# Shaping a Nanobody Against Ribonuclease VapC

A glutamate projects from a helix of the bacterial ribonuclease VapC, and in the starting complex four nanobody side chains converged on it. All structures and binding outcomes described here were computed, not measured.

Target sequence: MAVKHCLDSNVLVYAFSKAPRDAAKARVAREWIAREDWGVTVQVLQEFYVNAVRTPHELGHDDALAMIEEIAGSRPVGVIDLPLMRHALQLKNRYRIAYWDAAVIAGARRLGASVLVSEDLAHGQDYGGVRVLNPFSPA

Starting nanobody: EVQLVESGGGLVQAGGSLGLSCSASGLTVSKKSMGWYRQAPGKQREFVARIFSKGLLLYADTVKGRFTISRDNAKNTVYLQMNSLKPEDTAVYYCSSYNSDGGSYWGQGTLVTVSS

Backbone model:
Amino acid sequence: MAVKHCLDSNVLVYAFSKAPRDAAKARVAREWIAREDWGVTVQVLQEFYVNAVRTPHELGHDDALAMIEEIAGSRPVGVIDLPLMRHALQLKNRYRIAYWDAAVIAGARRLGASVLVSEDLAHGQDYGGVRVLNPFSPA
Amino acid sequence: EVQLVESGGGLVQAGGSLGLSCSASGLTVSKKSMGWYRQAPGKQREFVARIFSKGLLLYADTVKGRFTISRDNAKNTVYLQMNSLKPEDTAVYYCSSYNSDGGSYWGQGTLVTVSS
Repeated sequence: MAVKHCLDSNVLVYAFSKAPRDAAKARVAREWIAREDWGVTVQVLQEFYVNAVRTPHELGHDDALAMIEEIAGSRPVGVIDLPLMRHALQLKNRYRIAYWDAAVIAGARRLGASVLVSEDLAHGQDYGGVRVLNPFSPA
Repeated sequence: EVQLVESGGGLVQAGGSLGLSCSASGLTVSKKSMGWYRQAPGKQREFVARIFSKGLLLYADTVKGRFTISRDNAKNTVYLQMNSLKPEDTAVYYCSSYNSDGGSYWGQGTLVTVSS
């Protein structure tokens, strides 16, 4: 199913943060997760798991797994295959970005999303029809 | 052997309240993500609420502000407090948890009927 937004893994990670310094970002992240117009790719879920179980987040295997399964049961999850990797390589070469950033953007296009919600890429930048929205930055 | 046993279901008038319990054995609720789901006749099972091991709470949009999930770690029990009940909340309510490899444990369910 096509969705307007693709969430990057950092949004999912912030939703679980209990650090006082992250309180505002955690609230924003939880508001995004509550929406029904977003999807992710398998890459986003993989990155979420790896980051969520590391310090300082230290979510734990079972909580990370439960979040992954809840998302997979309720949101579109885009697969990763060779055509997607080829698209990511084209984006990487065209925009001179890191491969994994290009792969998230290619995944967003696979979902039909026009917006990638992420802290890590330049807010407002368009990558082949996918615009980055940093939900933690003032407009 | 993991067992999840729901209780507290019954008949309640619209606008009323009802508390559900899920007693667990074979797992420790404080170390697991615990969830409530419901299934109305002829419909697919739907998510209601979840409490994660680390304390994060998630609710379906249809129950936000009316339902509260909680747990008592000493009793190894998860609760669902349901307020402002509507006829649309009529369903069998199931307690659930994921095992560490992604499968699911389910209780037998408890019926909640909300009358007009």

Numbering runs sequentially along each chain, without an antibody scheme. The glutamate, target Glu70, met binder Tyr37, Phe47, Arg50 and Tyr98. Nearby, binder Phe52 lay against target Phe16, Asp63, Ala66 and Met67. Every substitution was made in the binder, starting from the best design so far.

## Design 1

Changing lysine 32 to tyrosine and tyrosine 98 to leucine was a large loss for predicted binding. Lys32 had formed a salt bridge with target Asp62, and Tyr98 a hydrogen bond with target Glu70. The replacements lacked the charge and the hydroxyl, respectively, but no reliable pose emerged to show which mattered.

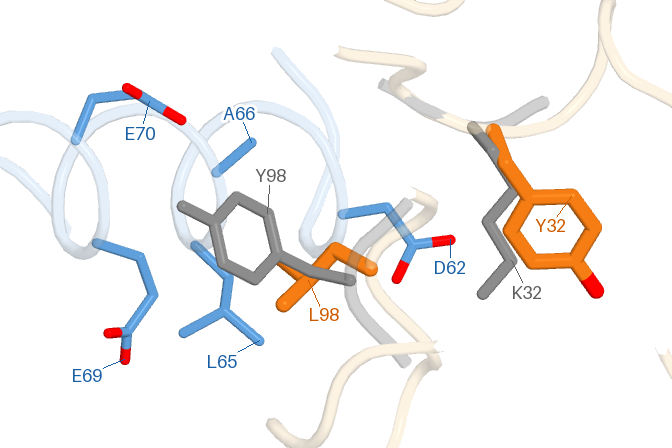
Lysine 32 to tyrosine and tyrosine 98 to leucine, with old side chains gray, new ones orange, and target residues, including Asp62 and Glu70, blue. Each close-up shows one of several predicted models, with close polar atoms joined by dashes; a bond that most other predictions lack is treated as absent in the text.

## Design 2

For phenylalanine 52 to tyrosine, leucine 56 to phenylalanine and glycine 102 to serine, the takeaway was that predicted binding deteriorated sharply. Leu56 had rested against target Phe16 and Arg30. A larger ring may have crowded that spot, although the variant could not be placed with confidence.

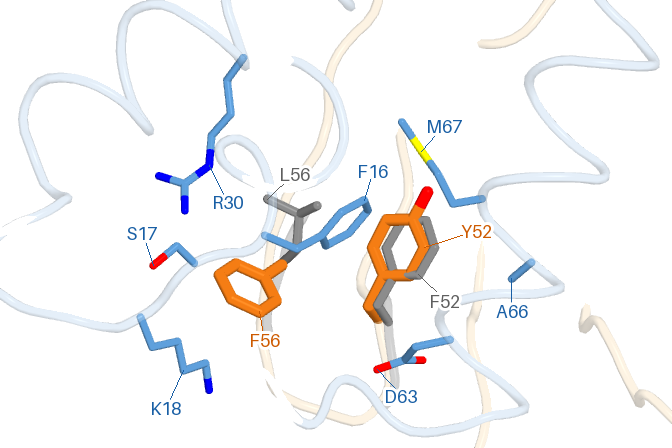
Phenylalanine 52 to tyrosine and leucine 56 to phenylalanine, near target Phe16 and Arg30.

## Design 3

Under phenylalanine 52 to tyrosine and leucine 56 to threonine, predicted binding was far better. Tyr52 kept all four packing partners of the old ring, while the smaller Thr56 retained target Phe16 and gave up Arg30, which binder Leu58 now contacted. An unfavorable approach between binder Asp61 and target Glu36 also disappeared. Since Design 2 shared Tyr52, its setback probably involved Phe56 or Ser102. Tyr52 and Thr56 were carried forward.

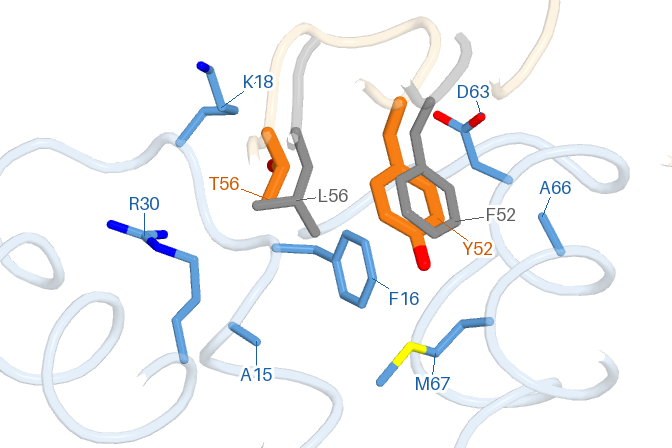
Phenylalanine 52 to tyrosine and leucine 56 to threonine, near target Phe16, Arg30 and Asp63.

## Design 4

With tyrosine 52 to phenylalanine and glycine 102 to phenylalanine, computed binding strength was far lower than for the best design so far. Residue 52 lost target Ala66. Phe102 gained packing against target Leu65, but binder Ser100 lost its hydrogen bonds to target His61 and Asp62, suggesting that the added bulk disturbed CDR3.

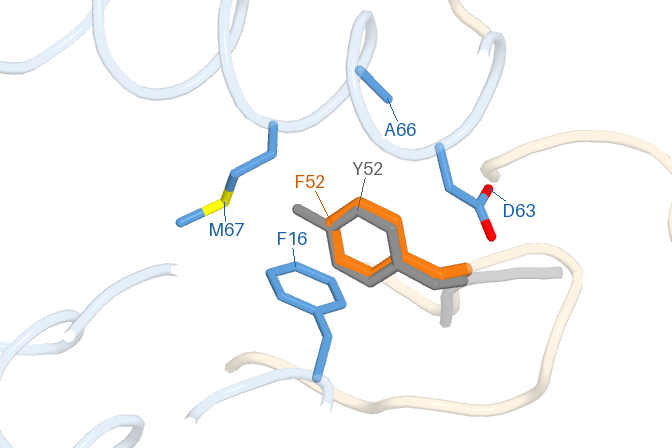
Tyrosine 52 to phenylalanine, among target Phe16, Asp63, Ala66 and Met67.

## Design 5

When tyrosine 52 to phenylalanine, leucine 57 to asparagine and asparagine 99 to serine were modeled, the complex was destabilized. Residue 52 lost target Ala66 and Met67, and binder Tyr98 lost its hydrogen bond to target Glu70. Positions 57 and 99 remained peripheral, pointing tentatively to the ring change.

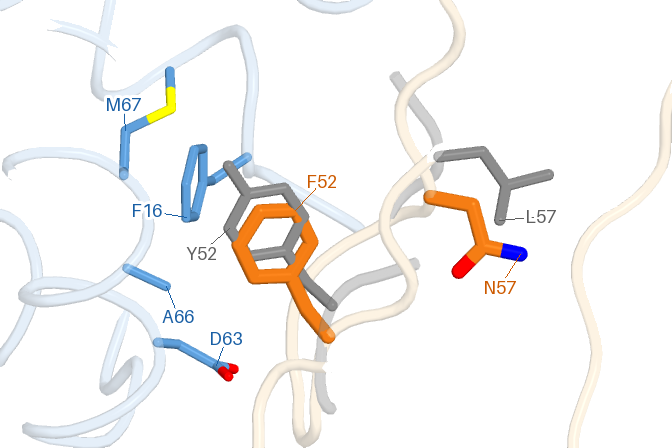
Tyrosine 52 to phenylalanine and leucine 57 to asparagine, with target Phe16 and Met67.

## Design 6

Substituting tyrosine 52 to valine and leucine 57 to serine amounted to a heavy loss for predicted binding. No dependable pose was found. Leu57 had only grazed target Arg30, whereas Tyr52 had covered four target residues, a span probably beyond valine's reach.

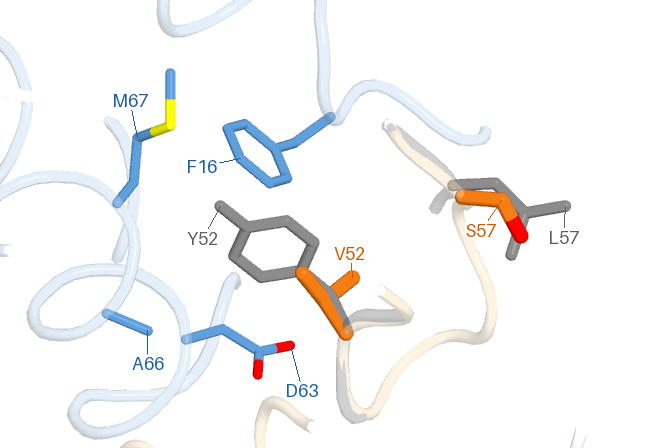
Tyrosine 52 to valine and leucine 57 to serine, overlaid on the earlier pose with target Phe16 and Met67.

## Design 7

The result for arginine 50 to lysine and tyrosine 98 to leucine was that predicted binding deteriorated greatly. Lys50 preserved the salt bridge to target Glu70. Leu98 packed against target Leu65, Ala66 and Glu69 but could not hydrogen-bond to Glu70. Charge and packing alone were apparently insufficient here.

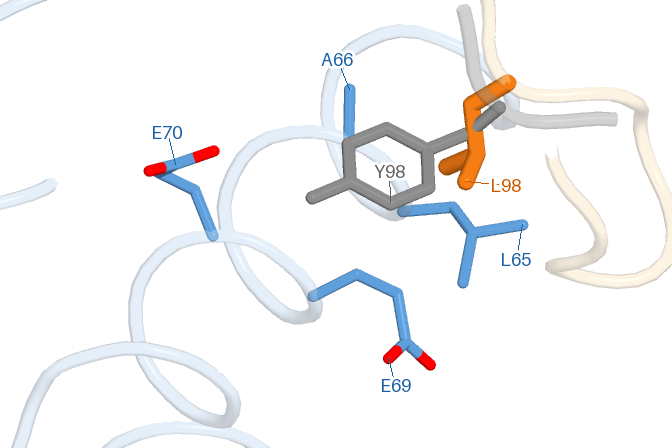
Tyrosine 98 to leucine, beside target Leu65, Ala66, Glu69 and Glu70.

## Design 8

Under leucine 57 to isoleucine, leucine 58 to isoleucine and serine 104 to alanine, modeled binding was better. Residue 58 kept target Arg30 and exchanged Met67 for Ile33, so isoleucine's different branching may have suited that helix. Residue 57 stayed marginal, and 104 made no lasting contact. All three substitutions were carried forward, their separate contributions unresolved.

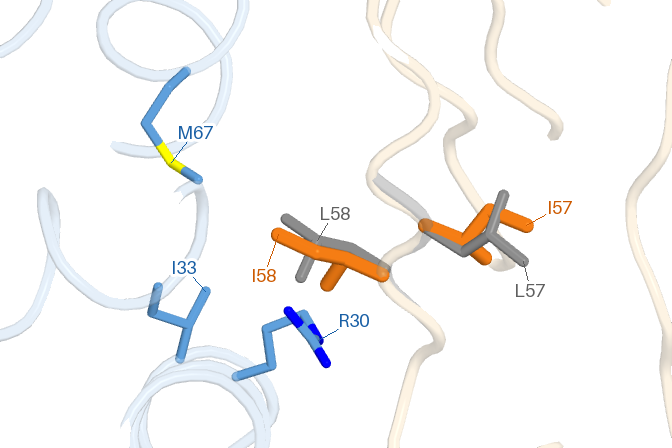
Leucines 57 and 58 to isoleucine, near target Arg30, Ile33 and Met67.

## Design 9

For lysine 32 to leucine with tyrosine 52 to phenylalanine, expected binding strength fell far below that of the best design so far. Leu32 touched target Asp62 but could not pair with its charge. Phe52 kept the ring's packing partners, yet hydrogen bonds from binder Lys54 to target Asp63 and binder Tyr98 to target Glu70 vanished. These polar losses plausibly explained the decline.

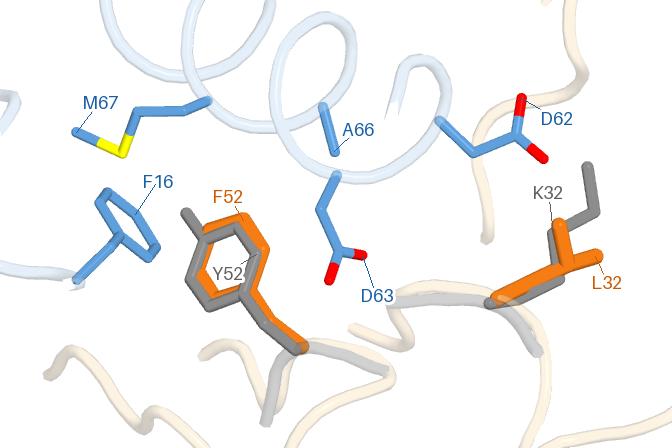
Lysine 32 to leucine and tyrosine 52 to phenylalanine, near target Phe16, Asp62 and Asp63.

## Design 10

When serine 33 to asparagine and tyrosine 52 to histidine were modeled, the complex was severely destabilized and its pose uncertain. Histidine's smaller, more polar ring may have suited target Phe16 and Met67 poorly, or Asn33 may have crowded target Asp63 and Ala66, which serine had only brushed.

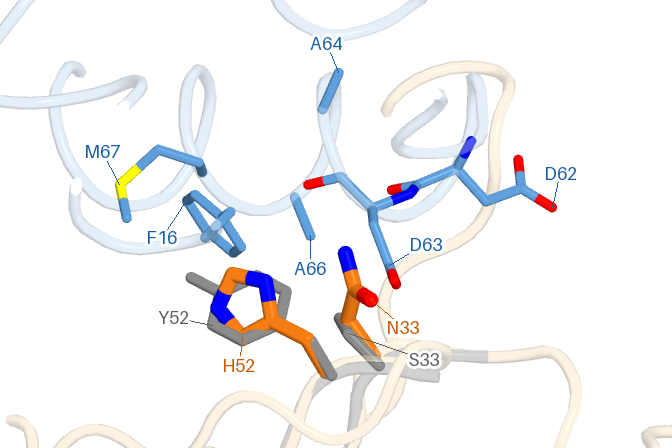
Serine 33 to asparagine and tyrosine 52 to histidine, overlaid on the earlier pose with target Phe16, Asp63 and Ala66.

## Design 11

Changing tyrosine 52 to phenylalanine and serine 100 to asparagine was a loss for predicted binding. Asn100 kept the backbone hydrogen bond to target His61 but lost the bond to Asp62, and binder Ile58 left target Arg30. Phe52 retained the same partners. Every return to phenylalanine had fared worse, hinting that the hydroxyl helped, although none was tested alone.

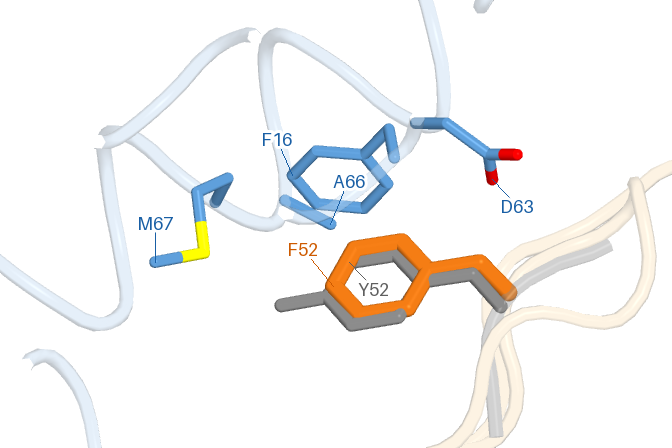
Tyrosine 52 to phenylalanine, with target Phe16, Asp63, Ala66 and Met67.

## Design 12

For methionine 34 to isoleucine and lysine 54 to asparagine, the takeaway was that predicted binding improved greatly. Lys54 had made backbone hydrogen bonds to target Lys18 and Asp63. Asn54 kept the latter, bonded to the backbone of target Phe16 and packed against target Leu59. A short amide seemed to fit here better than a long, flexible cation.

Binder Arg50 and Tyr98 also gained packing against target Glu70, while binder Phe47 lost it. Residue 34 made no persistent target contact, but could have acted indirectly. Both substitutions were carried forward.

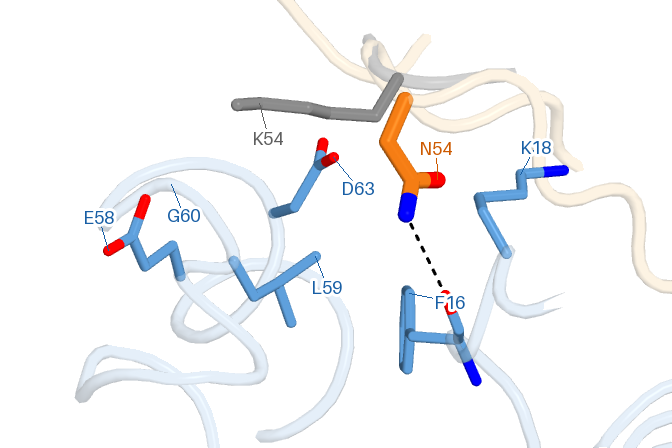
Lysine 54 to asparagine, among target Phe16, Lys18, Leu59 and Asp63.

## Design 13

Under tyrosine 52 to lysine and tyrosine 98 to isoleucine, predicted binding was far worse, with no trustworthy pose. Both rings adjoining target Ala66 were removed, probably sacrificing broad packing along with the hydroxyl that had bonded to target Glu70.

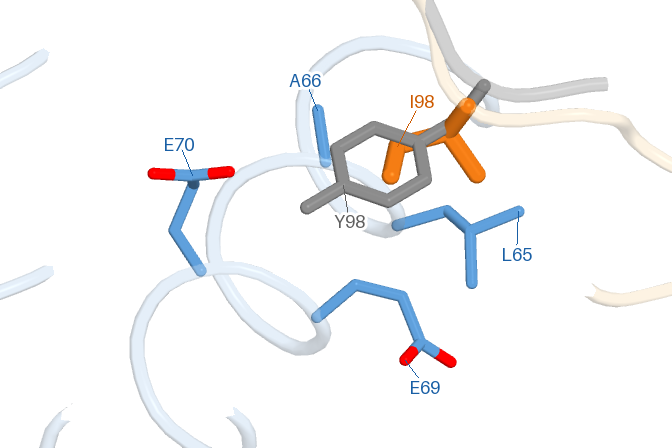
Tyrosine 98 to isoleucine, overlaid on the earlier pose with target Ala66, Glu69 and Glu70.

## Design 14

With lysine 31 to serine and aspartate 101 to glutamine, computed binding strength seemed about level with the best design so far. Before and after, these positions merely skimmed target Asp62 and Leu65, respectively, suggesting that their charges mattered little. Neither substitution was kept.

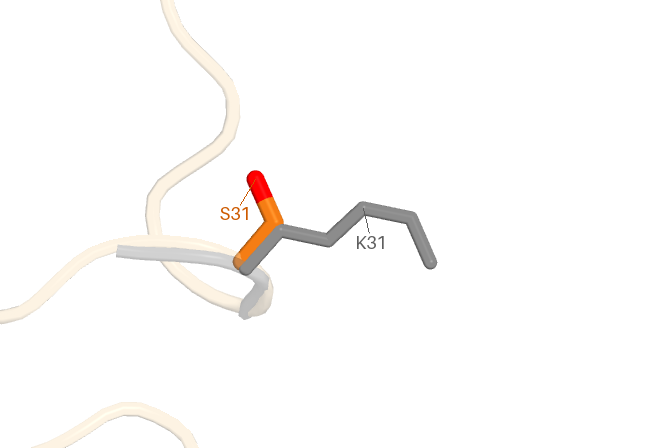
Lysine 31 to serine, with no target residue close enough to be drawn.

## Design 15

When arginine 50 to asparagine and aspartate 101 to asparagine were modeled, the complex was strongly destabilized. The salt bridge from residue 50 to target Glu70 became a hydrogen bond from a neutral amide, and binder Tyr98 lost its bond to the same carboxylate. Residue 101 stayed peripheral, making the missing positive charge the likelier cause. New backbone hydrogen bonds elsewhere did not compensate.

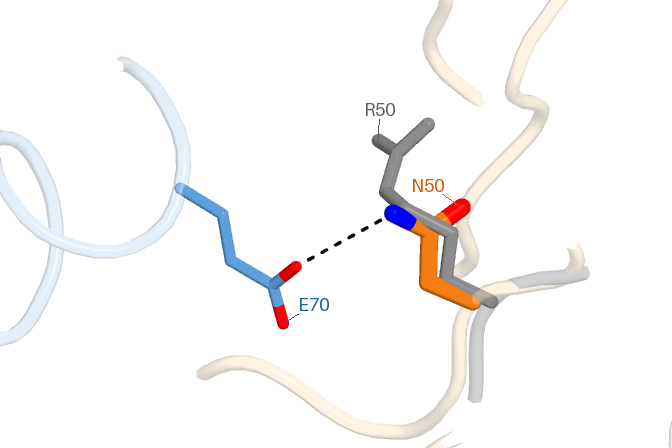
Arginine 50 to asparagine, beside target Glu70.

## Design 16

Substituting serine 33 to isoleucine and glycine 55 to serine was a major loss for predicted binding. Both original residues had scarcely met the target, and the variant had no reliable pose, so contacts did not explain the result. Position 33 may have had little room, or CDR2 may have needed glycine's backbone freedom.

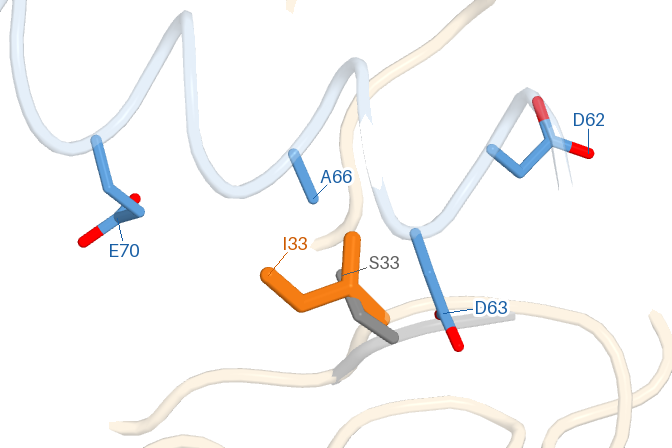
Serine 33 to isoleucine, overlaid on the earlier pose with target Asp63 and Ala66.

## Design 17

The result for tyrosine 52 to arginine, tyrosine 98 to arginine and glycine 102 to serine was that predicted binding deteriorated steeply. The pose was unresolved. Although this target helix is acidic, flexible cations apparently could not replace rings that had also covered nonpolar surface.

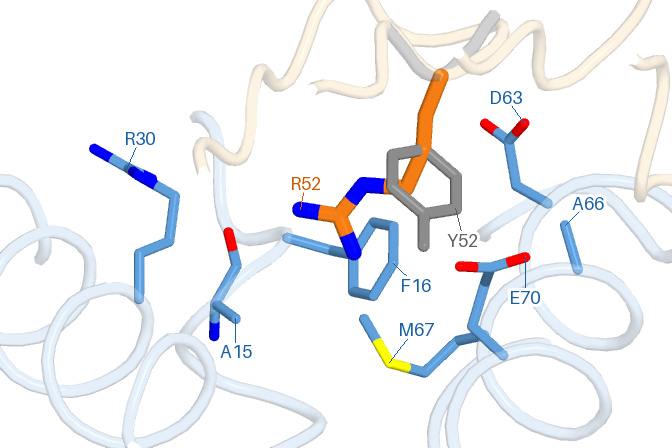
Tyrosine 52 to arginine, overlaid on the earlier pose with target Phe16, Asp63 and Met67.

## Design 18

Under isoleucine 57 to proline, tyrosine 98 to tryptophan and aspartate 101 to asparagine, modeled binding was much worse. Trp98 retained target Ala66 and Glu69 but lost both packing and hydrogen bonding with Glu70, suggesting that aromatic character alone was insufficient. Proline may also have strained CDR2, where Asn54 lost contact with target Leu59.

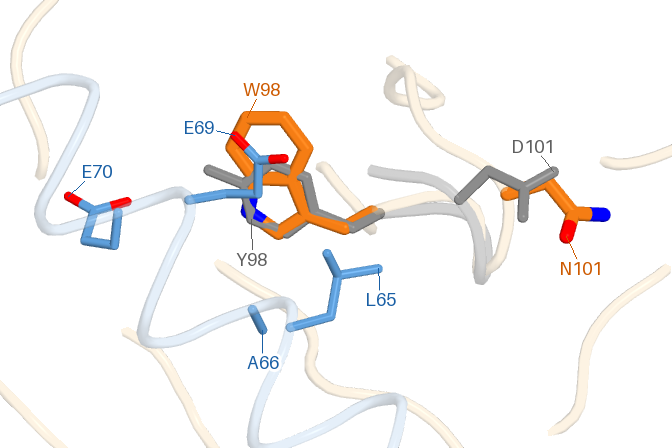
Tyrosine 98 to tryptophan and aspartate 101 to asparagine, with target Leu65, Glu69 and Glu70.

## What the target wants from a binder

Design 12 was the best overall, with a confidently modeled interface and far better predicted binding than the start. It carried Ile34, Tyr52, Asn54, Thr56, Ile57, Ile58 and Ala104.

Final sequence: EVQLVESGGGLVQAGGSLGLSCSASGLTVSKKSIGWYRQAPGKQREFVARIYSNGTIIYADTVKGRFTISRDNAKNTVYLQMNSLKPEDTAVYYCSSYNSDGGAYWGQGTLVTVSS

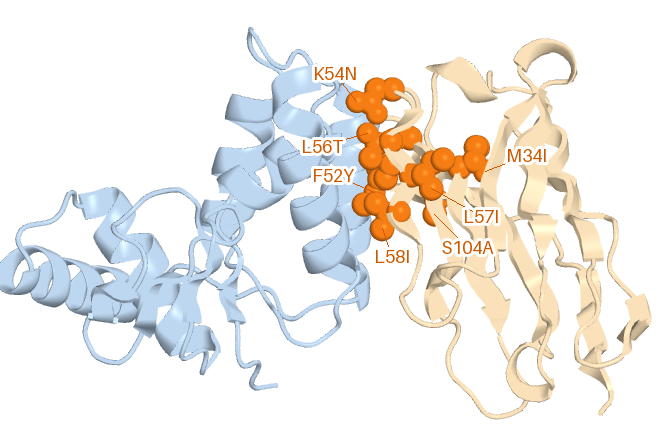
The final complex, with the target pale blue, the binder pale orange and side chains that differ from the start as orange spheres.

The predictions favored specific partners for the target's acidic helix: binder Arg50, Tyr37 and Tyr98 around target Glu70, binder Lys32 and Ser100 at target Asp62, and binder Ser53 and Asn54 at target Asp63. Over target Phe16, they favored tyrosine at binder position 52, supported by a short amide at 54 and a compact threonine at 56, with a branched hydrophobe at 58 reaching target Arg30 and Ile33.

Because substitutions came in groups, these preferences remain inferences. The predictions disfavored designs that removed the positive charge at binder position 32 or 50, replaced the tyrosine at 52 or 98, or enlarged the small residues at 33, 55 and 102.